User: The target is a putative gamma-glutamylcyclotransferase from Actinomycetes: MDRLSERRQPLFVYGTLLFPQILRALLGRVPDSAPAAAPGWRAAPLAAHPYPALVPASGTASGRLLSELTEAECRVIDTYEGDGYDVRRLSLVGGEEGWGFVADGPVDAAPGDWDPDAFAAEHLDAYVEACTALRARLLPSPPA

The starting design is a 76-residue minibinder: SNLSVEEIKRRYERAKLINFQDMVKFFAAVKKIEKLEAEGEEGSEKLIEKRKSIAIDVLKRAEERDKKAEEEAAAQ

This is the structural model for those sequences.
Amino acid sequence: MDRLSERRQPLFVYGTLLFPQILRALLGRVPDSAPAAAPGWRAAPLAAHPYPALVPASGTASGRLLSELTEAECRVIDTYEGDGYDVRRLSLVGGEEGWGFVADGPVDAAPGDWDPDAFAAEHLDAYVEACTALRARLLPSPPA
Amino acid sequence: SNLSVEEIKRRYERAKLINFQDMVKFFAAVKKIEKLEAEGEEGSEKLIEKRKSIAIDVLKRAEERDKKAEEEAAAQ
Repeated sequence: MDRLSERRQPLFVYGTLLFPQILRALLGRVPDSAPAAAPGWRAAPLAAHPYPALVPASGTASGRLLSELTEAECRVIDTYEGDGYDVRRLSLVGGEEGWGFVADGPVDAAPGDWDPDAFAAEHLDAYVEACTALRARLLPSPPA
Repeated sequence: SNLSVEEIKRRYERAKLINFQDMVKFFAAVKKIEKLEAEGEEGSEKLIEKRKSIAIDVLKRAEERDKKAEEEAAAQ
């Protein structure tokens, strides 16, 4: 059973899916998005990983809402995120709701907020290549 | 232990269940091996061997993941 579906949208993103380059590589397009924030959460750096986890905190996690994802796109994102996350309904600033991937168990969260600029400098190109390959496996090219 | 990078890639293409973070590691290792082999520099054998070990570990995890899924499906 997929954690994410057309019925569980919009998707709140706060980490690597903030990057249009990753979305384009992973999905073949950049979905429409809007700024959003989730009170009671932090996009925490992880000690052993370049990607963050959304963990409970007293502050507010900044992010974006992605909308109008297809079922196929939801399956690709679900595989991309892997087994260590669950999808939860989040209350957002302004009274909106969204669905976000949240750590499914203890994580080795570091202090502070995840640094997207550091990720981009060190990891973005490798992620784009891997996302392109993942899409090719999951969404075979349509006939020409 | 003397698997070519081409054979490692062929076996990984057969994997059905994907772990994205392993895929990142696999592609990075393969790309480095291919660059080192193309350059042909003397003394690069240890670096190639190290990268092959990383890629083979990812491959083994992928094959074990598929094997467990097949065993679970057969047990149902």

How does it sit on the target?

Expert: The structures and binding outcomes discussed here are all computed, and none is measured. The binder's second helix lies against a mostly helical patch. Its F20 nestles among target Y80, Y127, A130, C131 and L134, while M23 covers target A133 and L134, and F27 rests on target A133. On the same helix, Q21 meets target Y51 and hydrogen-bonds to target Y127, and K31 forms a salt bridge with target E129.

Binder Y12 in the first helix and A15 in the following loop make backbone hydrogen bonds with target R137. Binder Y12 and I18 also lean against that arginine, and I18 reaches target L134.

User: What does Q21->F/K31->Y do to the binder?

Expert: Predicted affinity decreases. F21 still meets target Y51 but cannot make the hydrogen bond to target Y127. Y31 lies against target D125, giving up the salt bridge to E129, and binder I18 loses touch with target R137. Either lost polar interaction could be responsible. The starting design remains the template, the best design so far, on which each variant is built.

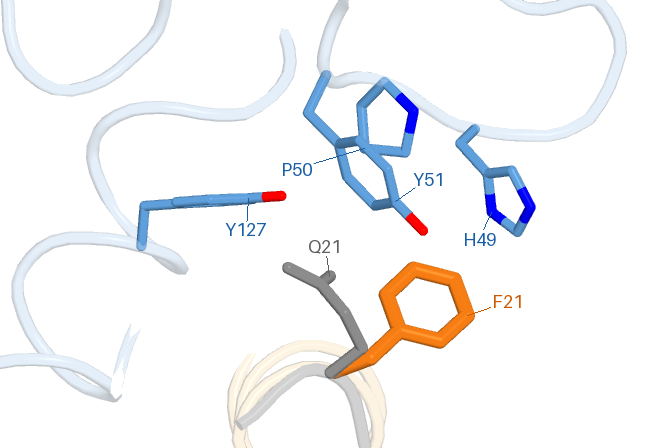
Q21->F beside target H49, P50, Y51 and Y127, with the old side chain gray, the new one orange and target residues blue. In every panel, a dashed line is a polar contact in that particular model; the text counts only contacts that most of the models share.

User: And K9->R/R65->L?

Expert: Predicted affinity increases, and this variant becomes the template. In the first helix, K9 has no lasting target contact, whereas R9 forms a salt bridge with target E129. Position 65, in the third helix, engages the target in neither form. The new bridge is the likelier cause, though this pair alone cannot show it.

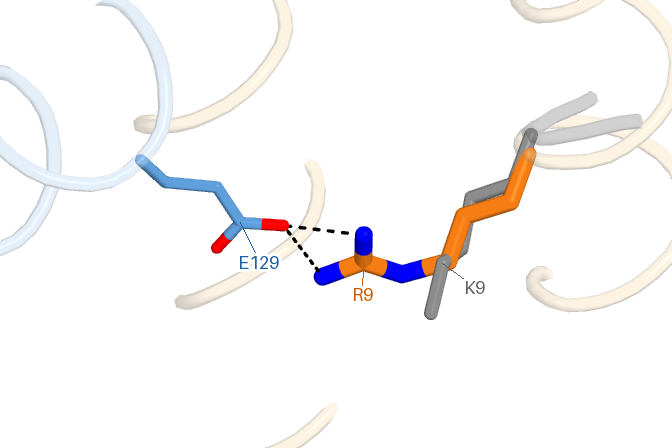
K9->R near target E129, with the old binder overlaid on the new pose.

User: What about L17->D in the loop?

Expert: Predicted affinity is about the same, so the template keeps L17. The leucine only grazes target R137, and the aspartate makes no stable contact. Placing an acid near an arginine does not guarantee a salt bridge.

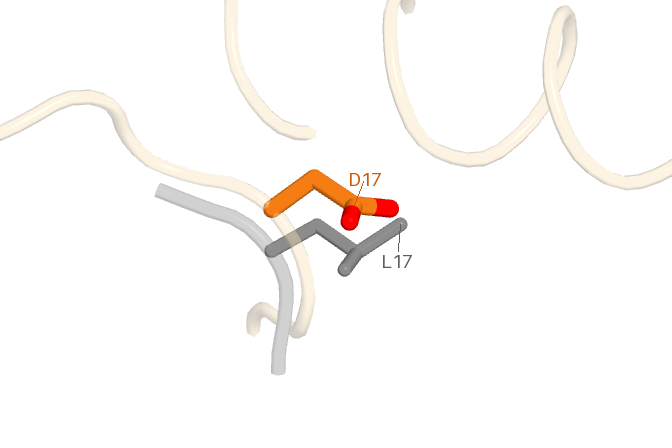
L17->D, with no target residue near enough to draw.

User: How does V24->L fare?

Expert: It decreases predicted affinity, and V24 stays. Both side chains press from the second helix against target Y127, and the variant even adds a contact between binder M23 and target R137. The contacts do not explain the loss, although the longer leucine may fit less comfortably.

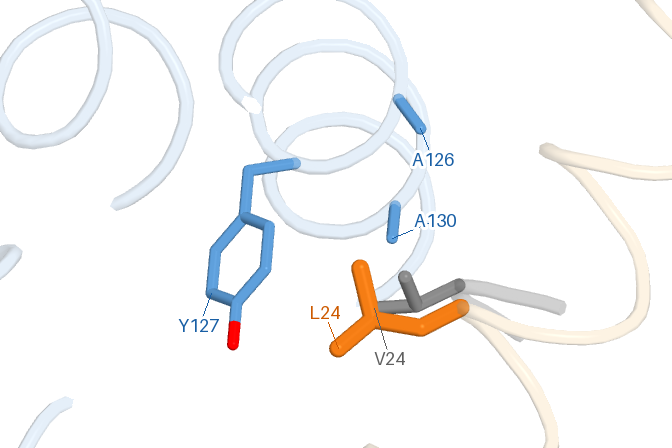
V24->L beside target A126, Y127 and A130.

User: What happens with K31->R?

Expert: This change increases predicted affinity and joins the template. K31 lies against target D125 but forms a salt bridge only with E129. R31 bridges to both acids and also rests on target A126. Arginine spreads its charge over a broad group with several hydrogen-bond donors, which probably suits two carboxylates a helical turn apart.

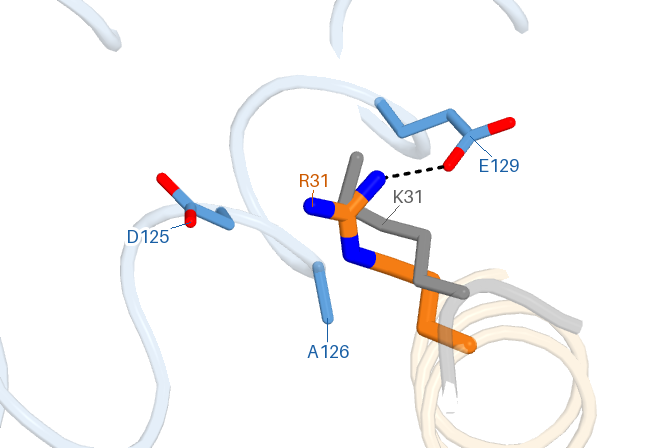
K31->R beside target D125, A126 and E129.

User: And R11->F/E45->K?

Expert: Predicted affinity holds steady, and neither change is kept. Position 11 in the first helix and position 45 in the third have no sustained target contact before or after, which may be why such different chemistry is tolerated.

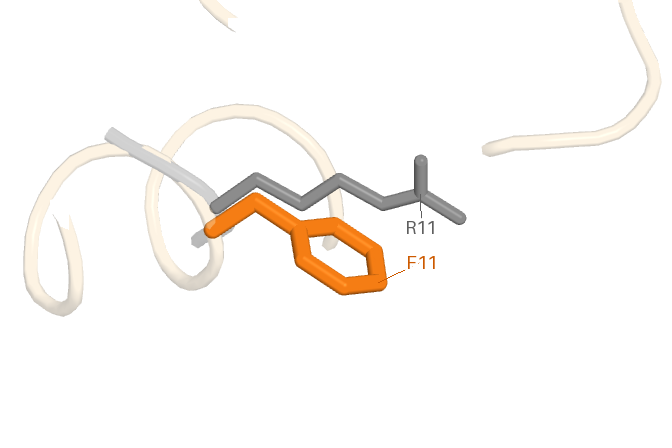
R11->F, with no target residue within drawing range.

User: What does Y12->F do?

Expert: Predicted affinity increases, so F12 is carried forward. Removing the hydroxyl costs a side-chain hydrogen bond to target R137, but the ring still lies against that residue, keeps the backbone bond and now meets target A133. Binder M23 also gains contacts with target A130 and R137, and binder F27 with target A126. The less polar ring seems to let the whole hydrophobic face settle more closely.

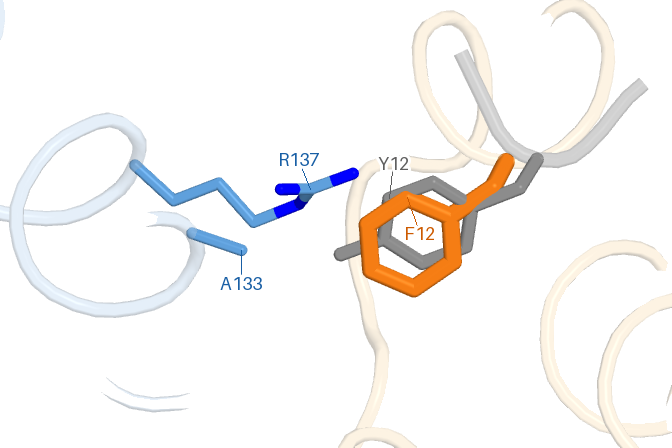
Y12->F beside target A133 and R137.

User: What about R9->M?

Expert: The result is a decrease in predicted affinity, and R9 stays. Methionine is long but uncharged, so the salt bridge to target E129 disappears. A new contact between binder V24 and target A130 evidently does not compensate. This supports a role for R9 in the earlier paired gain.

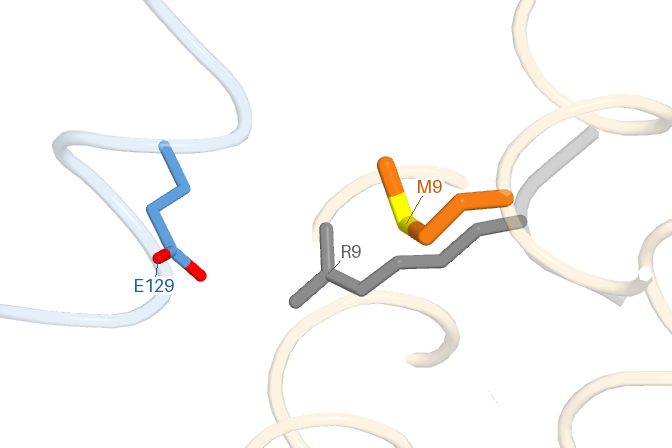
R9->M near target E129.

User: How does F12->D/R31->H turn out?

Expert: Predicted affinity decreases sharply, leaving the template as it is. D12 forms a salt bridge with target R137 but loses the ring's packing on target A133 and R137. The backbone bonds from binder positions 12 and 15 to that arginine vanish, while one from L17 appears. H31 still touches target D125 and A126, but a hydrogen bond to E129 replaces the salt bridges, as fits a shorter, mostly neutral side chain. Both changes plausibly hurt, and their shares cannot be separated.

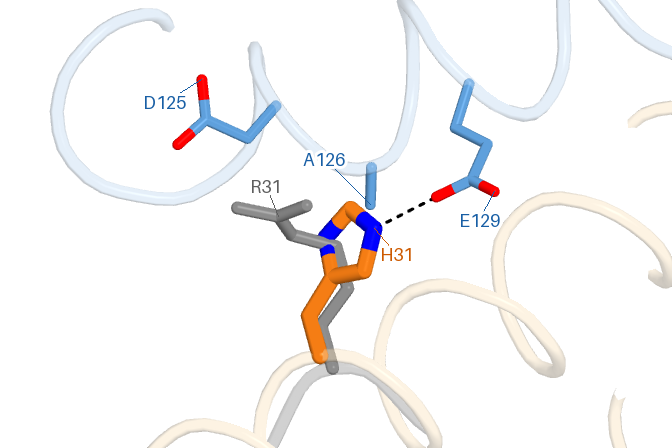
R31->H beside target D125, A126 and E129.

User: And F12->Y/A28->D?

Expert: This pair decreases predicted affinity and is set aside. Y12 only brushes target A133 and R137. In the second helix, A28 skims target A126, and D28 skims both that residue and target E122. Binder K16 gains a backbone bond to target R137, but binder M23, F27 and R31 lose their packing against target R137, A126 and E129, respectively. The result agrees with the earlier preference for F12, though an aspartate near an acidic patch may also contribute.

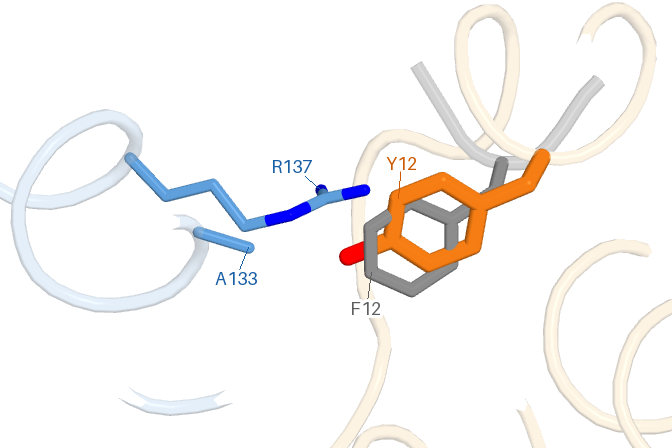
F12->Y beside target A133 and R137.

User: What does A28->V do?

Expert: It leaves predicted affinity essentially unchanged, so A28 remains. Like alanine, valine makes only glancing contact with target A126, and the extra bulk finds no new partner.

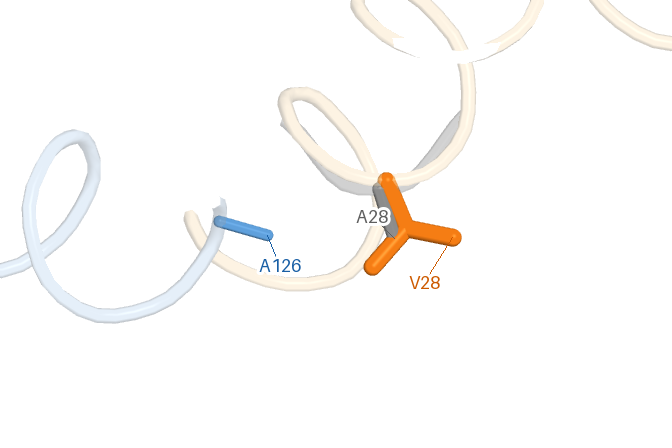
A28->V near target A126.

User: What about R9->Y?

Expert: Predicted affinity decreases, and the template keeps R9. Tyrosine finds no stable contact to replace the salt bridge with target E129, and binder F27 slips off target A126. Since lysine, methionine and tyrosine all lack that bridge, the position appears to need arginine's reach and shape as well as its charge.

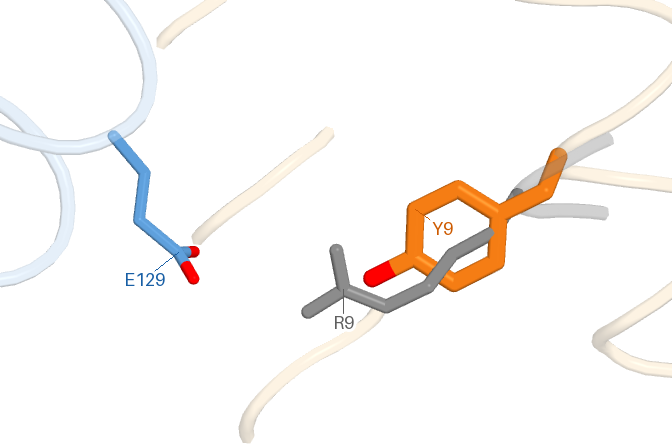
R9->Y near target E129.

User: And F27->D?

Expert: There is a large decrease in predicted affinity, so F27 stays. Its ring spreads across target A126, E129, A130 and A133. With aspartate, the binder cannot be placed reliably, so the new contacts are unknown. A likely cause is the cost of burying a negative charge against alanines and next to a glutamate.

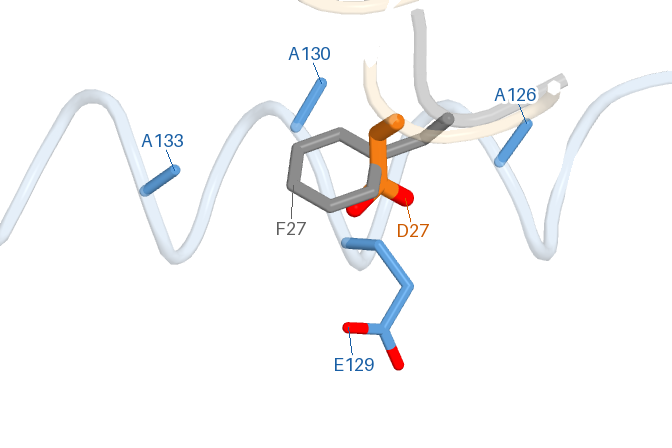
F27->D with target A126, E129, A130 and A133.

User: How about F27->V?

Expert: Predicted affinity stays roughly level, and the change is not adopted. Valine retains target A126, E129 and A130 but no longer reaches A133. Packing also lapses between binder M23 and target A130, and between binder R31 and target E129. A smaller nonpolar side chain apparently covers enough of this patch.

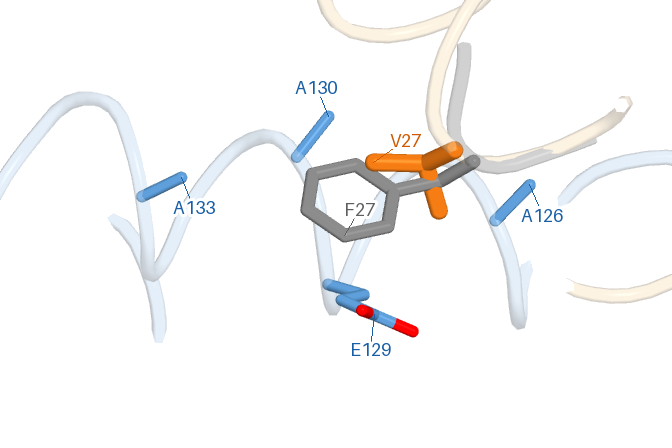
F27->V with target A126, E129, A130 and A133.

User: What happens with I8->L/R14->Q?

Expert: Predicted affinity shows no clear shift, and the template stands. Both positions are in the first helix, and neither the old nor the new residues make lasting contact with the target.

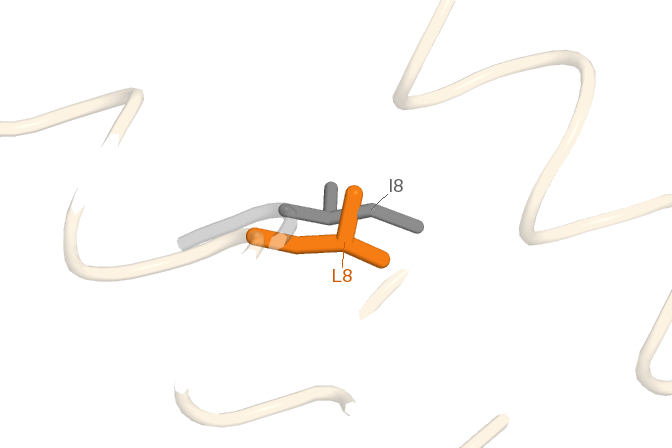
I8->L, with no target residue close enough to show.

User: And A15->I?

Expert: Predicted affinity is much the same, so A15 stays. Isoleucine preserves this loop position's hydrogen bond to target R137. That bond uses the backbone, which probably explains why a bigger side chain matters so little.

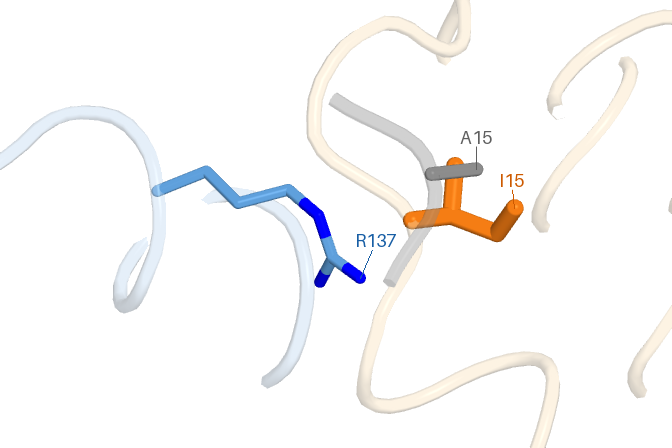
A15->I beside target R137.

User: What does F27->L do?

Expert: It makes no appreciable difference to predicted affinity, and F27 is retained. Leucine covers target E129 and A130 but gives up A126 and A133. Binder M23 and R31 lose the same packing as with valine. Together, the variants here suggest that nonpolar character counts for more than an aromatic ring.

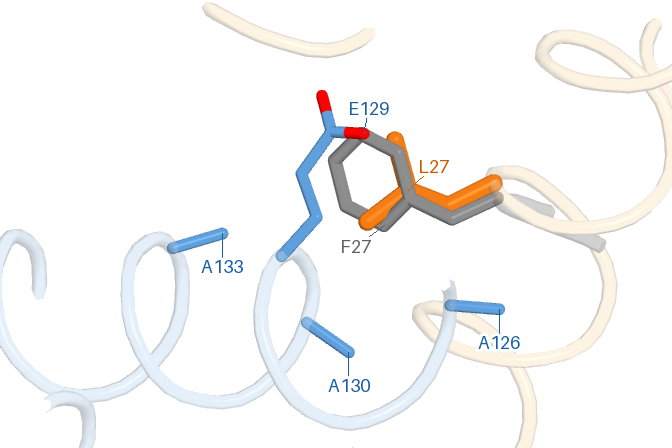
F27->L with target A126, E129, A130 and A133.

User: What about A15->S?

Expert: Predicted affinity is about unchanged, and the template keeps alanine. Serine preserves the backbone bond to target R137 and adds a side-chain one. Binder L17 gains a backbone bond to the same arginine, and binder I18 settles against target L134 and L138. Meanwhile, binder M23 loses target A130 and R137, and binder F27 loses target A126. Gains in the loop may be offset by losses along the helix.

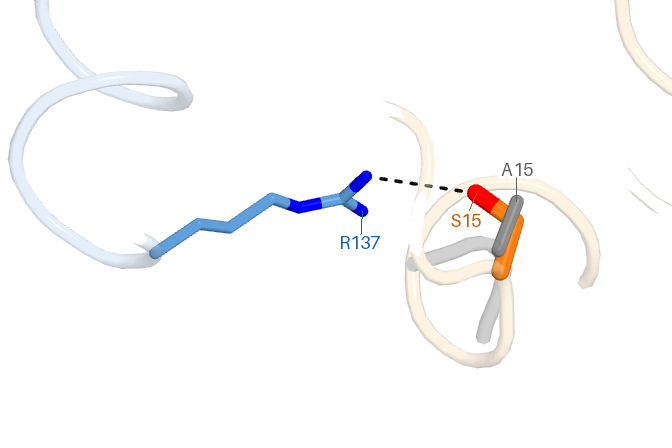
A15->S beside target R137.

User: And F20->Y?

Expert: Predicted affinity decreases steeply, so F20 stays. Tyrosine still meets target Y80 and Y127 but loses A130, C131 and L134, and binder R31 no longer packs against target E129. The only addition is a hydroxyl, which suggests that this pocket lacks the room or a hydrogen-bond partner for it.

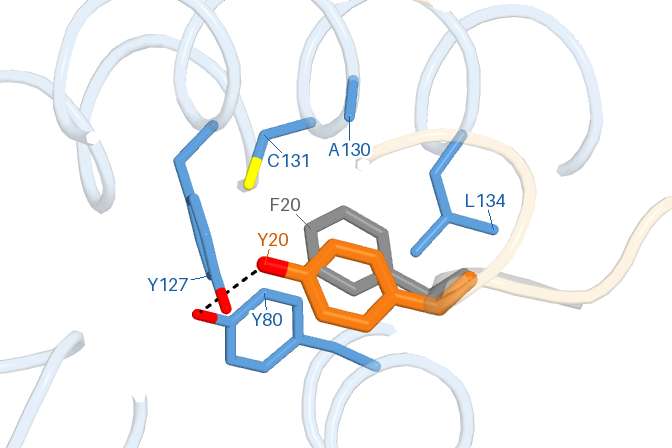
F20->Y among target Y80, Y127, A130, C131 and L134.

User: Which design is best overall?

Expert: It carries K9->R/Y12->F/K31->R/R65->L. Its predicted affinity is far higher than the starting design's, and its interface is modelled with confidence. The sequence is: SNLSVEEIRRRFERAKLINFQDMVKFFAAVRKIEKLEAEGEEGSEKLIEKRKSIAIDVLKRAEELDKKAEEEAAAQ

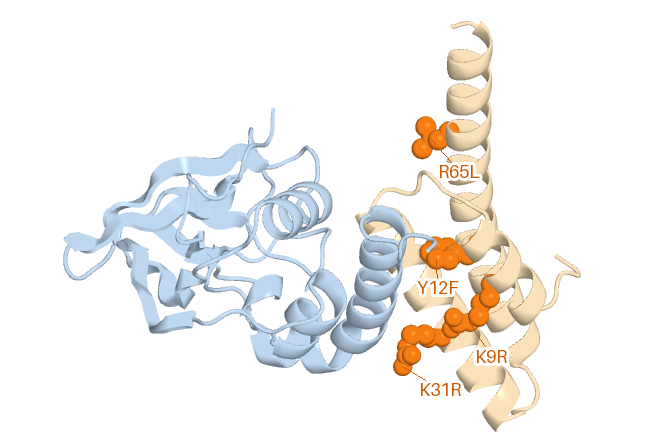
The final complex, with the target pale blue, the binder pale orange and the side chains that differ from the start as orange spheres.

User: What does this target want from a binder?

Expert: The predictions favor a nonpolar center with arginines at its edge. Binder F20 fills the pocket formed by target Y80, Y127, A130, C131 and L134, supported by binder M23 and V24, with Q21 against target Y51. Binder position 27 does about equally well with phenylalanine, valine or leucine. At position 12, phenylalanine is preferred over tyrosine for covering target A133 and R137, while position 15 keeps its backbone bond to that arginine as alanine, isoleucine or serine. Binder R9 pairs with target E129, and binder R31 with both target D125 and E129. Binder L65 comes along without evidence of a benefit of its own.

The predictions argue against adding a hydroxyl to binder F12 or F20, placing an acid at position 27, enlarging V24 to leucine, or giving up the salt bridges of R9 and R31. Extra hydrogen bonds in the loop bring no predicted gain when packing along the second helix is lost with them.